User: What surface of bacterial transketolase does this 72-residue minibinder cover?

Target: MNYSQQEIQDLTQMAKRMRLAALDMTLSTGQGGAHLGGGMSCMEILAVLYGKVMKFDVQNPLNKERDRFLPSKNHCVLAHLPALAEVGYISREELCEFQKNGGRLTSYPKRPEIGLEYAGGSLGMALALGIGIALSARQQQKKNTIYVLLGDGELNEGSNWEAFMAAGHYRLNNLVAIIDRNHLAYDGNTEEVMGLESLQAKLESFRWQVSCCDGHKVESLLTAFADRAGHGPQVILADTVKGKGVSFMENRPEWHHHVLTQEQYEQAKKEIMES

Starting binder: MKVDAEFFRRLREIARAHRSELAEVVPIRAVAASVPSGESNLDPEEIRSVLEFRAKGRTELARRLRRLLEES

Folding the sequences together gives this model.
């Protein structure tokens, strides 16, 4: 549970560099825009995953004992690709080929040789894939862990609840789900959407260990990831802010997908650098 | 084992026929979840491992999976 202050500072600075990279990536799309709101909400989650928690080797990227990351929240691409650059799977310069035809990063592909384990686009299927990988790893007596990042909008998909039930049934102690919960994403009031309270009690009833944390504090995330009993699957309920780090993006629906002007880029960059 | 477009088509048919069997079918859906090319997001070793795990026993699902594995 204890982490050095230097480790916390290093991961905090990593997340800051990742935010700056996401701005560069978005600016490079020109009139295409990108999902900055969803990317900014999970910067610390991805920084902690790749910077400390996950076991992998960029010099042996197809190692069968590697930890696996599956982004069910495909809008995390603006955090995921910067994290891959930070740890050396791809170059920082390559990030600006994001969304460009013919590049390795077009359409968030499956390219496991550079750390991209999952070709997104199938709603509600990443947790089921995580279960498949976790079952296979257990059958093969591997010690690796499978991480699945879910967005808050997905919790209304019935297939995710079937997957939560199955993973609990199989007691998959090598499976970790992270839910990026944006308190303001829908309306600021979960009771009007689907009556999801208590999400913790519901998931515990499916035999998941629930760990709650502040999704923007590195130390809180590290504590939550370390809080594993090992009896079954873990879910981390990470409390986040859509657009975190930029005043005109935080809790603003228009920044779900938006073009970034040069003026907006410079203002956002200044705010991130001064934070 | 040959995991081509026909293999995945047959596997998806099995998964759909058994979709009400919840915990039993979730691992099958993981294998059947394909990119447009008809390939799984799992590698061939993972596919075999999951299907062999689910093909054990006497259920109709298990029997169909064993047949698919034998015919592939």
């Amino acid at each position: 549970m204890n982490y050095s202050q230097q480790e916390i500072q290093d991961l905090t600075q990593m997340a800051k560099r990742m935010r700056l990279a996401a701005l560069d990536m978005t600016l490079s799309t020109g009139q295409g825009g990108a999902h900055l709101g969803g990317g900014m909400s999970c910067m610390e989650i991805l920084a902690v995953l790749y910077g400390k928690v996950m076991k992998f080797d960029v010099q042996n990227p197809l190692n069968k004992e590697r930890d696996r990351f599956l982004p069910s929240k495909n809008h995390c691409v603006l955090a995921h690709l910067p994290a891959l650059a930070e740890v050396g799977y791809i170059s920082r310069e390559e990030l600006c080929e994001f969304q460009k035809n013919g590049g390795r990063l077009t359409s968030y592909p499956k390219r496991p040789e550079i750390g991209l384990e999952y070709a997104g686009g199938s709603l509600g299927m990443a947790l089921a894939l995580g279960i498949g990988i976790a079952l296979s790893a257990r059958q093969q007596q591997k010690k690796n862990t499978i991480y699945v990042l879910l967005g808050d909008g997905e919790l209304n998909e019935g297939s995710n609840w079937e997957a939560f039930m199955a993973a609990g049934h199989y007691r998959l102690n090598n499976l970790v789900a992270i839910i990026d919960r944006n308190h303001l994403a829908y309306d600021g009031n979960t009771e009007e959407v689907m009556g999801l309270e208590s999400l913790q009690a519901k998931l515990e009833s499916f035999r998941w260990q629930v760990s709650c944390c502040d999704g923007h504090k590195v130390e809180s995330l590290l504590t939550a990831f370390a809080d594993r009993a090992g009896h079954g699957p873990q879910v981390i309920l990470a409390d986040t802010v859509k657009g975190k780090g930029v005043s005109f993006m935080e809790n603003r629906p228009e920044w779900h997908h938006h073009v970034l002007t040069q003026e907006q880029y410079e203002q956002a960059k200044k705010e991130i650098m001064e934070s | 084992m040959k995991v081509d477009a026909e293999f995945f088509r047959r596997l998806r048919e099995i998964a759909r026929a058994h979709r009400s069997e919840l915990a039993e079918v979730v691992p099958i859906r993981a294998v059947a979840a394909s990119v447009p090319s008809g390939e799984s997001n799992l590698d061939p070793e993972e596919i075999r491992s999951v299907l062999e795990f689910r093909a054990k026993g006497r259920t109709e699902l298990a029997r169909r999976l064993r047949r698919l594995l034998e015919e592939s």

Model: It covers a largely hydrophobic helical patch, including target A128, L129, G132, L135 and A166, with charged R68, K110 and E162 around the edge. The binder's second and third helices lie on this patch, and their connecting loop reaches target Y118 and A119. All structures and outcomes here are computed predictions rather than laboratory measurements.

User: Judge the N41Y candidate: does binding to the target drop?

Model: No, predicted binding climbs sharply. In the binder's loop, asparagine rests against target Y118 and L129 and hydrogen-bonds to the A119 backbone. Tyrosine keeps these contacts and trades a backbone hydrogen bond to target K110 for packing, so its broad ring plausibly fills the site better. Binder V35 and E39 also engage that lysine, and binder V50 reaches target S136. N41Y is carried forward.

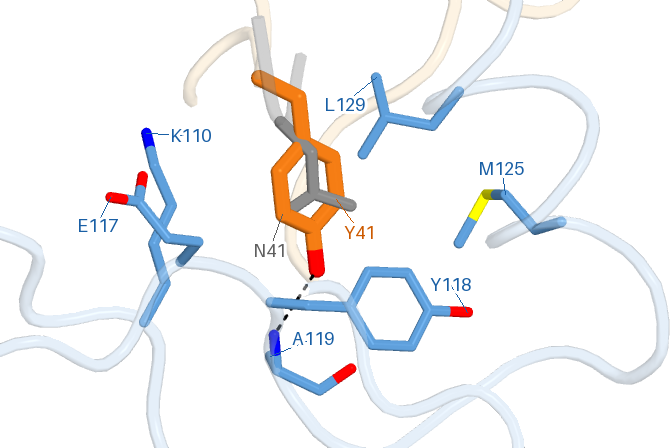
N41Y near target K110, Y118, A119 and L129, with the old side chain gray, the new one orange and target residues blue. These views use one predicted model apiece and draw its polar contacts as dashes; the text goes by what most predictions agree on, which may be fewer bonds.

User: Tell me whether E39R binds better or worse than the best design so far.

Model: Worse, by prediction. The binder's loop glutamate forms a salt bridge with target K110, whereas arginine finds no lasting partner. Losing that attraction and putting like charges near each other probably explains the decline.

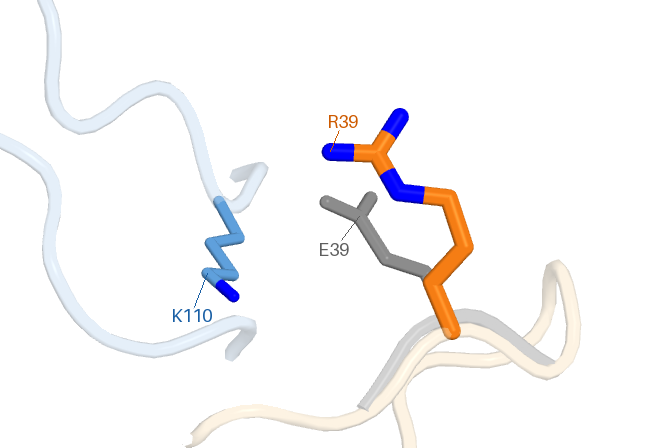
E39R beside target K110.

User: Would you keep R29P+V35M+Y41Q+S49T or drop it?

Model: Drop it; predicted binding suffers badly. The binder cannot be placed reliably, so its new contacts are unknown. The replacements remove the arginine paired with target E162 and the ring against target Y118, and proline may disrupt the second helix, but no single change can be blamed.

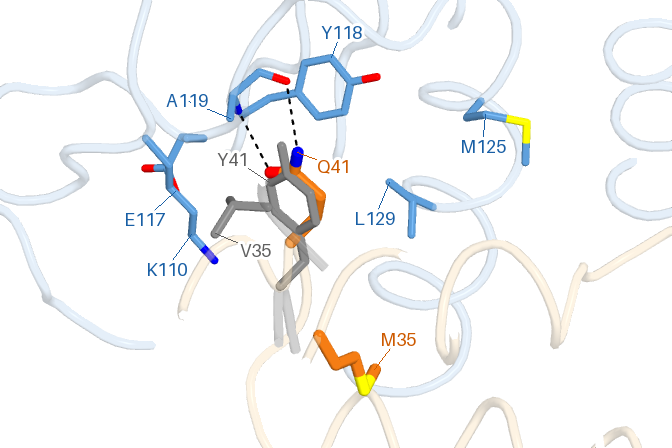
Y41Q and V35M with target K110, Y118, M125 and L129.

User: Should I prioritize S34T when choosing which binders to make?

Model: No particular reason; expected binding is about unchanged. Serine and threonine both only graze target M125 from the second helix, so the added methyl group appears to contribute little here. The binder retains S34.

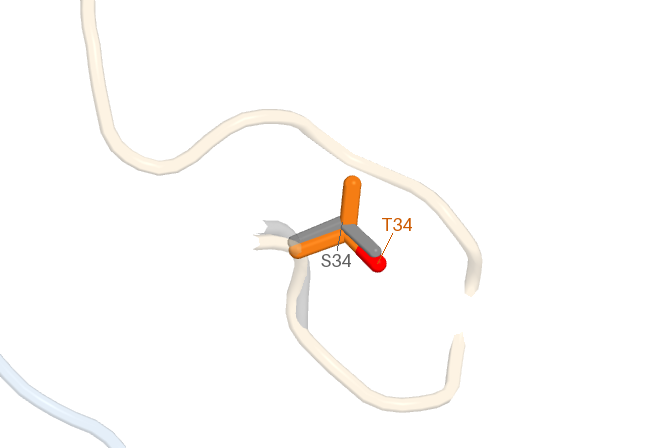
S34T, with no target residue close enough to be drawn.

User: Is binding worse or better with L22R?

Model: Far worse in the prediction. Leucine in the second helix brushes target E162, while arginine lies against target L123 with the binder docked differently. A nearby acidic residue evidently does not guarantee that a positive charge helps.

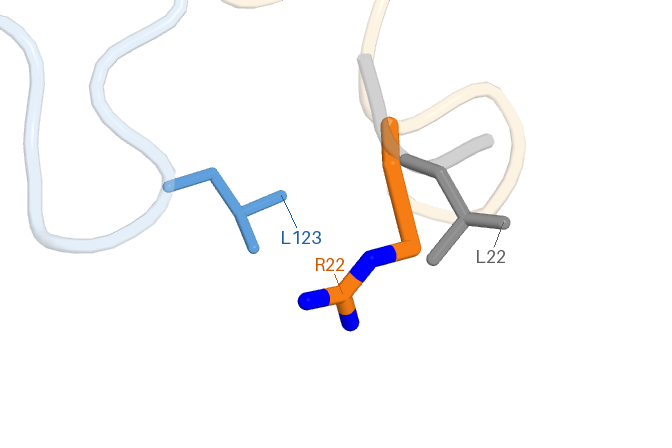
L22R near target L123, with the old binder laid onto the new pose.

User: Judge R29G: does binding drop?

Model: Yes, it is predicted to drop. Binder R29 forms a salt bridge with target E162, which glycine cannot supply. Glycine's flexibility may also make the second helix less stable.

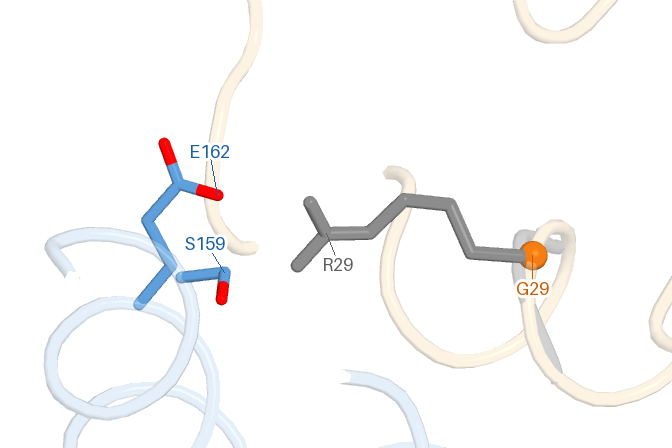
R29G with target S159 and E162.

User: Does Y41M leave binding better or worse than in the best design so far?

Model: Much worse, as modelled. Methionine still meets target Y118 and L129 but loses the K110 packing and the hydrogen bond to A119. Binder V26 and V50 also lose touch with target I131 and S136, respectively. A flexible hydrophobic chain seems a poor substitute for a ring bearing a hydroxyl.

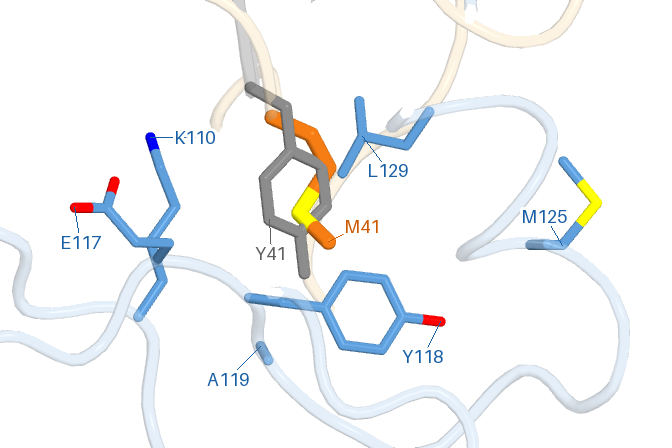
Y41M among target K110, Y118, A119 and L129.

User: Would you keep or drop the L22A+E24K+Y41F+E45A candidate?

Model: Drop it; computed binding suffers greatly. Phenylalanine lies against target E117, Y118 and L129 and makes a backbone hydrogen bond to R68, but the bond to A119 disappears. Binder V35, E39 and S40 all release target K110. Binder positions 22 and 24 lose their faint contacts, and 45 loosens from target Q140. The missing hydroxyl may matter, though this combination does not isolate it.

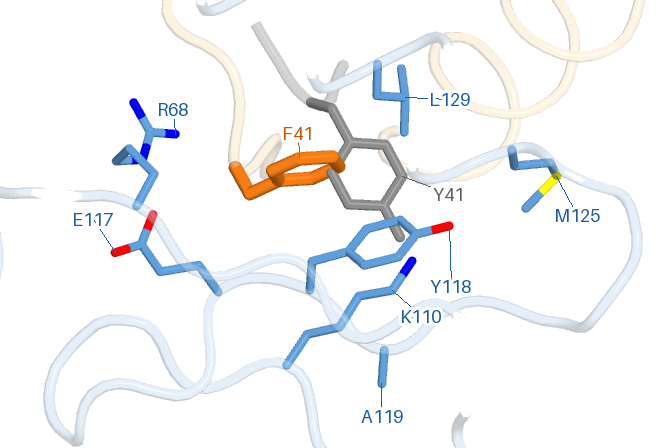
Y41F with target R68, K110, E117, Y118 and L129.

User: Should I prioritize A33W?

Model: No, deprioritize it; predicted binding falls. Alanine in the second helix just reaches target M125, while tryptophan presses against both S122 and M125. The contacts do not explain the decline, but they show that covering more surface need not help.

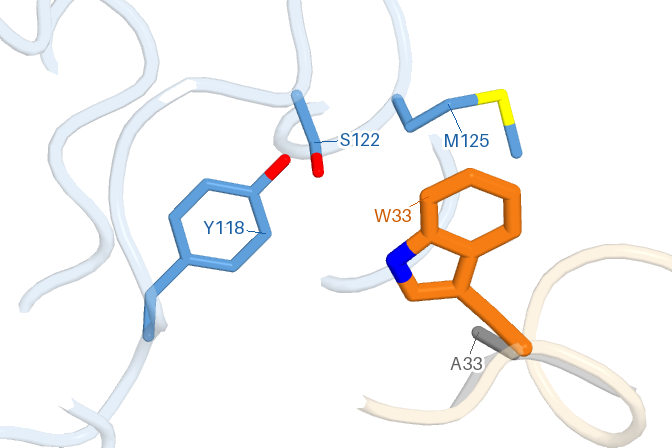
A33W near target Y118, S122 and M125.

User: Is binding worse or better with L22K?

Model: Far worse, by prediction. Leucine's light contact with target E162 gives way to lysine skimming target M125, and the binder sits differently. Together with the arginine result, this suggests that a long, positive side chain at binder position 22 unsettles the docking arrangement.

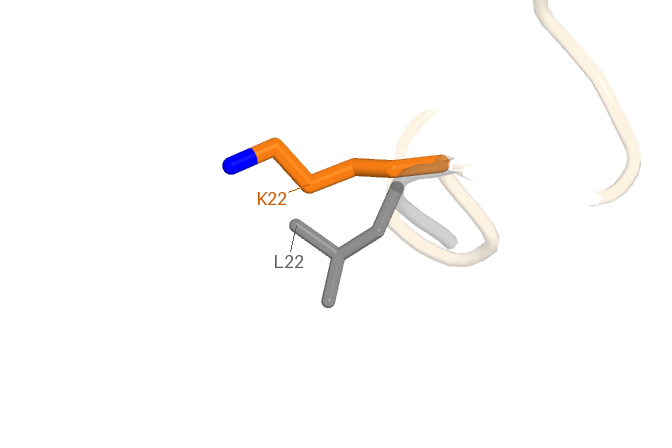
L22K, with the old binder laid onto the new pose and no target residue close enough to be drawn.

User: Judge the Y41L candidate: does binding drop?

Model: Yes, modelled binding drops steeply. Like methionine, leucine keeps contact with target Y118 and L129 but gives up K110 and the A119 hydrogen bond. Binder V26 again loses target I131. Hydrophobicity alone appears insufficient at this loop position.

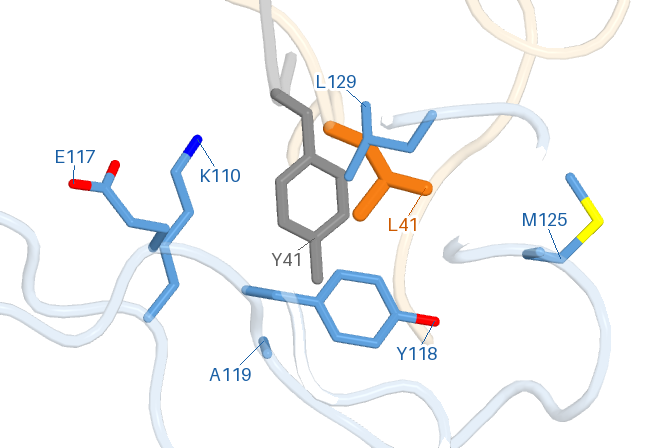
Y41L among target K110, Y118, A119 and L129.

User: Tell me whether P27V+A30I+L42A+V50A binds better or worse than the best design so far.

Model: Much worse, according to the prediction, and no dependable bound arrangement emerges. Beforehand, binder P27 meets target L135 and Y170, binder L42 meets target L129 and I133, and binder V50 meets target G132 and S136. The new alanines could leave gaps, while isoleucine could crowd the target near A128, but their effects cannot be separated.

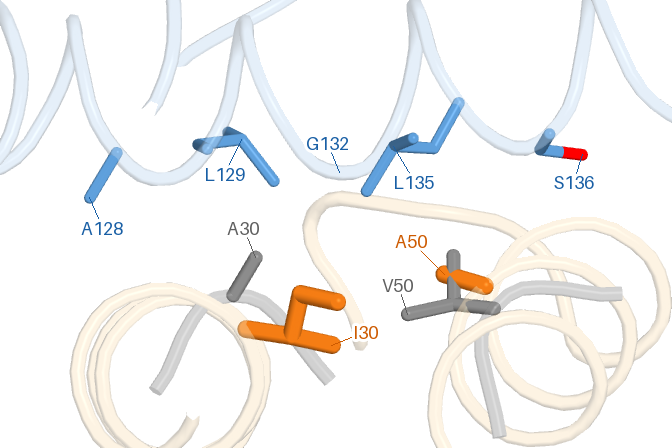
V50A and A30I with target A128, L129, G132, L135 and S136.

User: Would you keep S34T+P36G+F53Y+R54L or drop it?

Model: Keep it; predicted binding improves greatly. In the third helix, Y53 preserves phenylalanine's packing against target L135, Q139 and Y170 and adds packing and a hydrogen bond to R138, a natural partner for a hydroxyl. Binder T34 now rests on target Y118 and M125, and binder A23 engages target H169 and Y170.

Binder G36, like the proline, has no stable contact, and L54 gives up arginine's hydrogen bond to target Y170. The salt bridge from binder E39 to target K110 also goes. The new hydroxyl is a plausible contributor, but no replacement earns individual credit, and all four are carried forward.

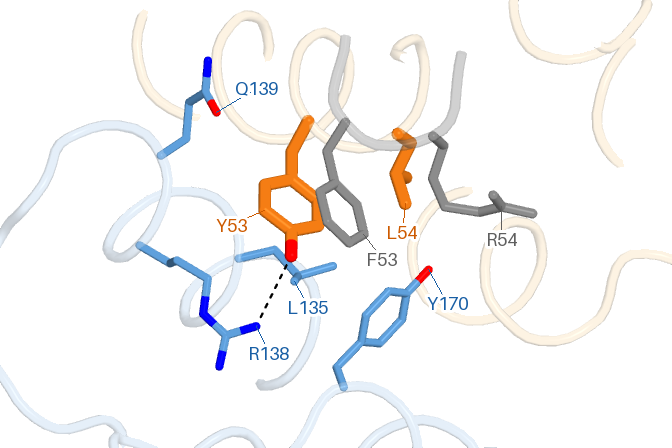
F53Y and R54L with target L135, R138, Q139 and Y170.

User: Should I prioritize E39R on this background?

Model: Yes, prioritize it; expected binding rises. Arginine keeps the backbone-to-backbone hydrogen bond that glutamate now makes with target A119 and loses a hydrogen bond to S122, so the contacts do not explain the gain. There is no longer a salt bridge with target K110 to sacrifice, which may be why the earlier penalty vanishes. E39R joins the best design so far.

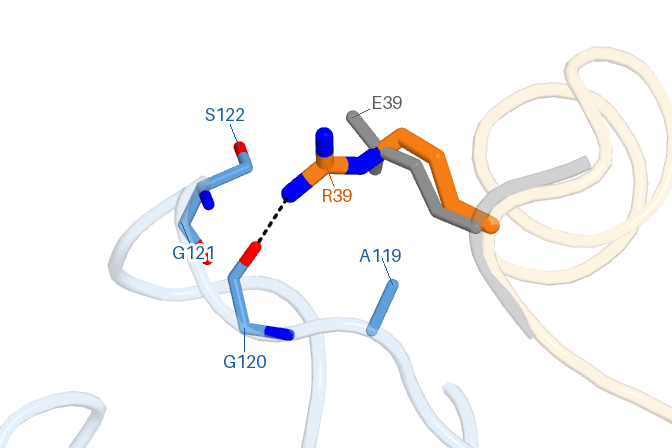
E39R beside target A119, G120, G121 and S122.

User: Is binding worse or better with S49A?

Model: Neither; it is about unchanged in the prediction. Alanine in the third helix keeps serine's packing against target S136, Q139 and Q140 but lacks its hydrogen bond to Q140. That bond may be dispensable, or offset by a new salt bridge between binder E45 and target K64. Serine stays.

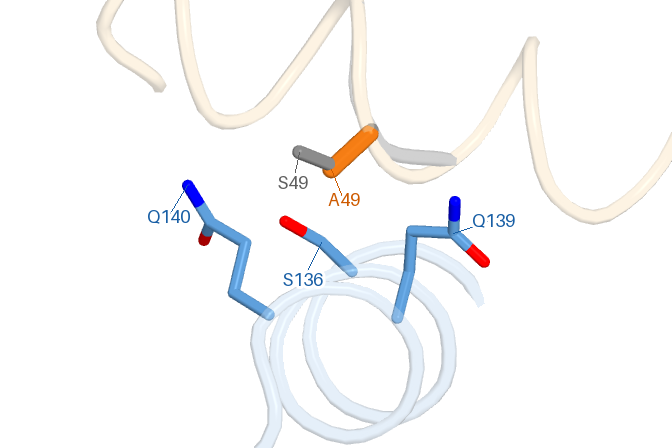
S49A with target S136, Q139 and Q140.

User: Judge Y41D: does binding drop?

Model: Yes, computed binding drops. In the best design so far, binder Y41 has shifted to lie against target L62, P112 and E117, with backbone hydrogen bonds to R68 and E117. Aspartate instead sits by target Y118 and L129, making a salt bridge and a backbone hydrogen bond to K110. These apparently fail to offset the lost ring packing and the loosened contacts of binder T34 and G38.

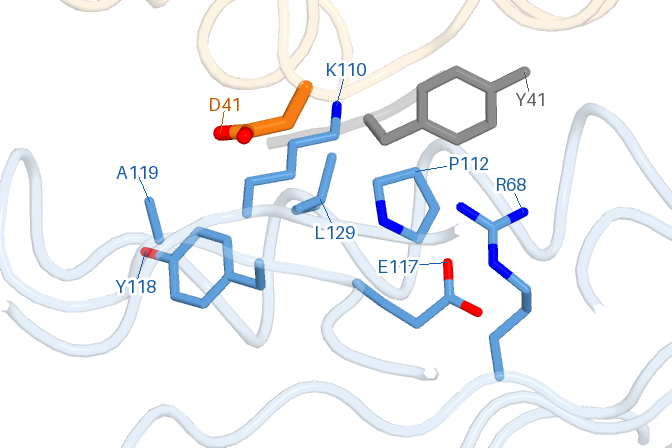
Y41D with target R68, K110, P112, E117 and Y118.

User: Tell me whether Y41V leaves binding better or worse than in the best design so far.

Model: Far worse, as predicted. Valine also leaves tyrosine's site for target Y118 and L129, with a backbone hydrogen bond to K110, and binder T34 again loses its packing. Valine has neither tyrosine's reach nor aspartate's charge, which may explain the larger decline.

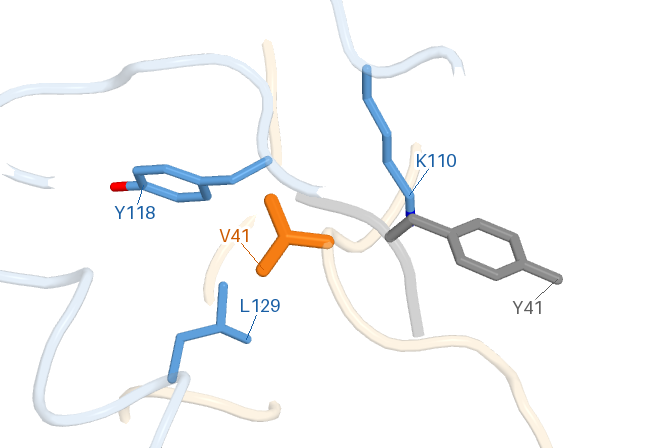
Y41V near target K110, Y118 and L129, with the old binder laid onto the new pose.

User: Which design is best overall?

Model: The one carrying S34T+P36G+E39R+N41Y+F53Y+R54L. It is predicted to bind far better than the starting binder, and its interface is modelled with confidence.

Final binder: MKVDAEFFRRLREIARAHRSELAEVVPIRAVAATVGSGRSYLDPEEIRSVLEYLAKGRTELARRLRRLLEES

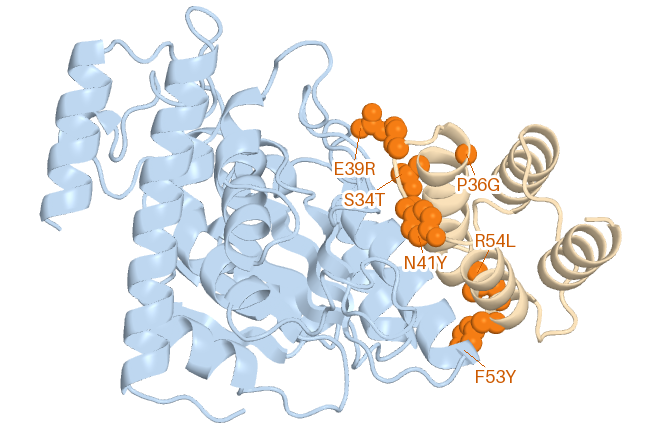
The whole final complex, with the target pale blue, the binder pale orange and side chains that differ from the start as orange spheres.

User: What does this target want from a binder?

Model: The predictions most clearly favor tyrosine at binder loop position 41, where it beats asparagine, methionine, leucine, aspartate and valine in single replacements. They also favor binder R29 opposite target E162.

The preferred design covers the target's helical patch with nonpolar binder V26, P27, A30, L42 and V50, though none is tested alone. Binder Y53 hydrogen-bonding to target R138, and binder T34 against target Y118 and M125, are supported as part of a group with the binder's G36 and L54. Binder position 49 accepts serine or alanine. Position 39 depends on context: glutamate is favored while it pairs with target K110, and arginine once that pairing is gone.

The predictions disfavor arginine or lysine at binder position 22, glycine at 29, tryptophan at 33, and trading the tyrosine at 41 for a merely hydrophobic side chain.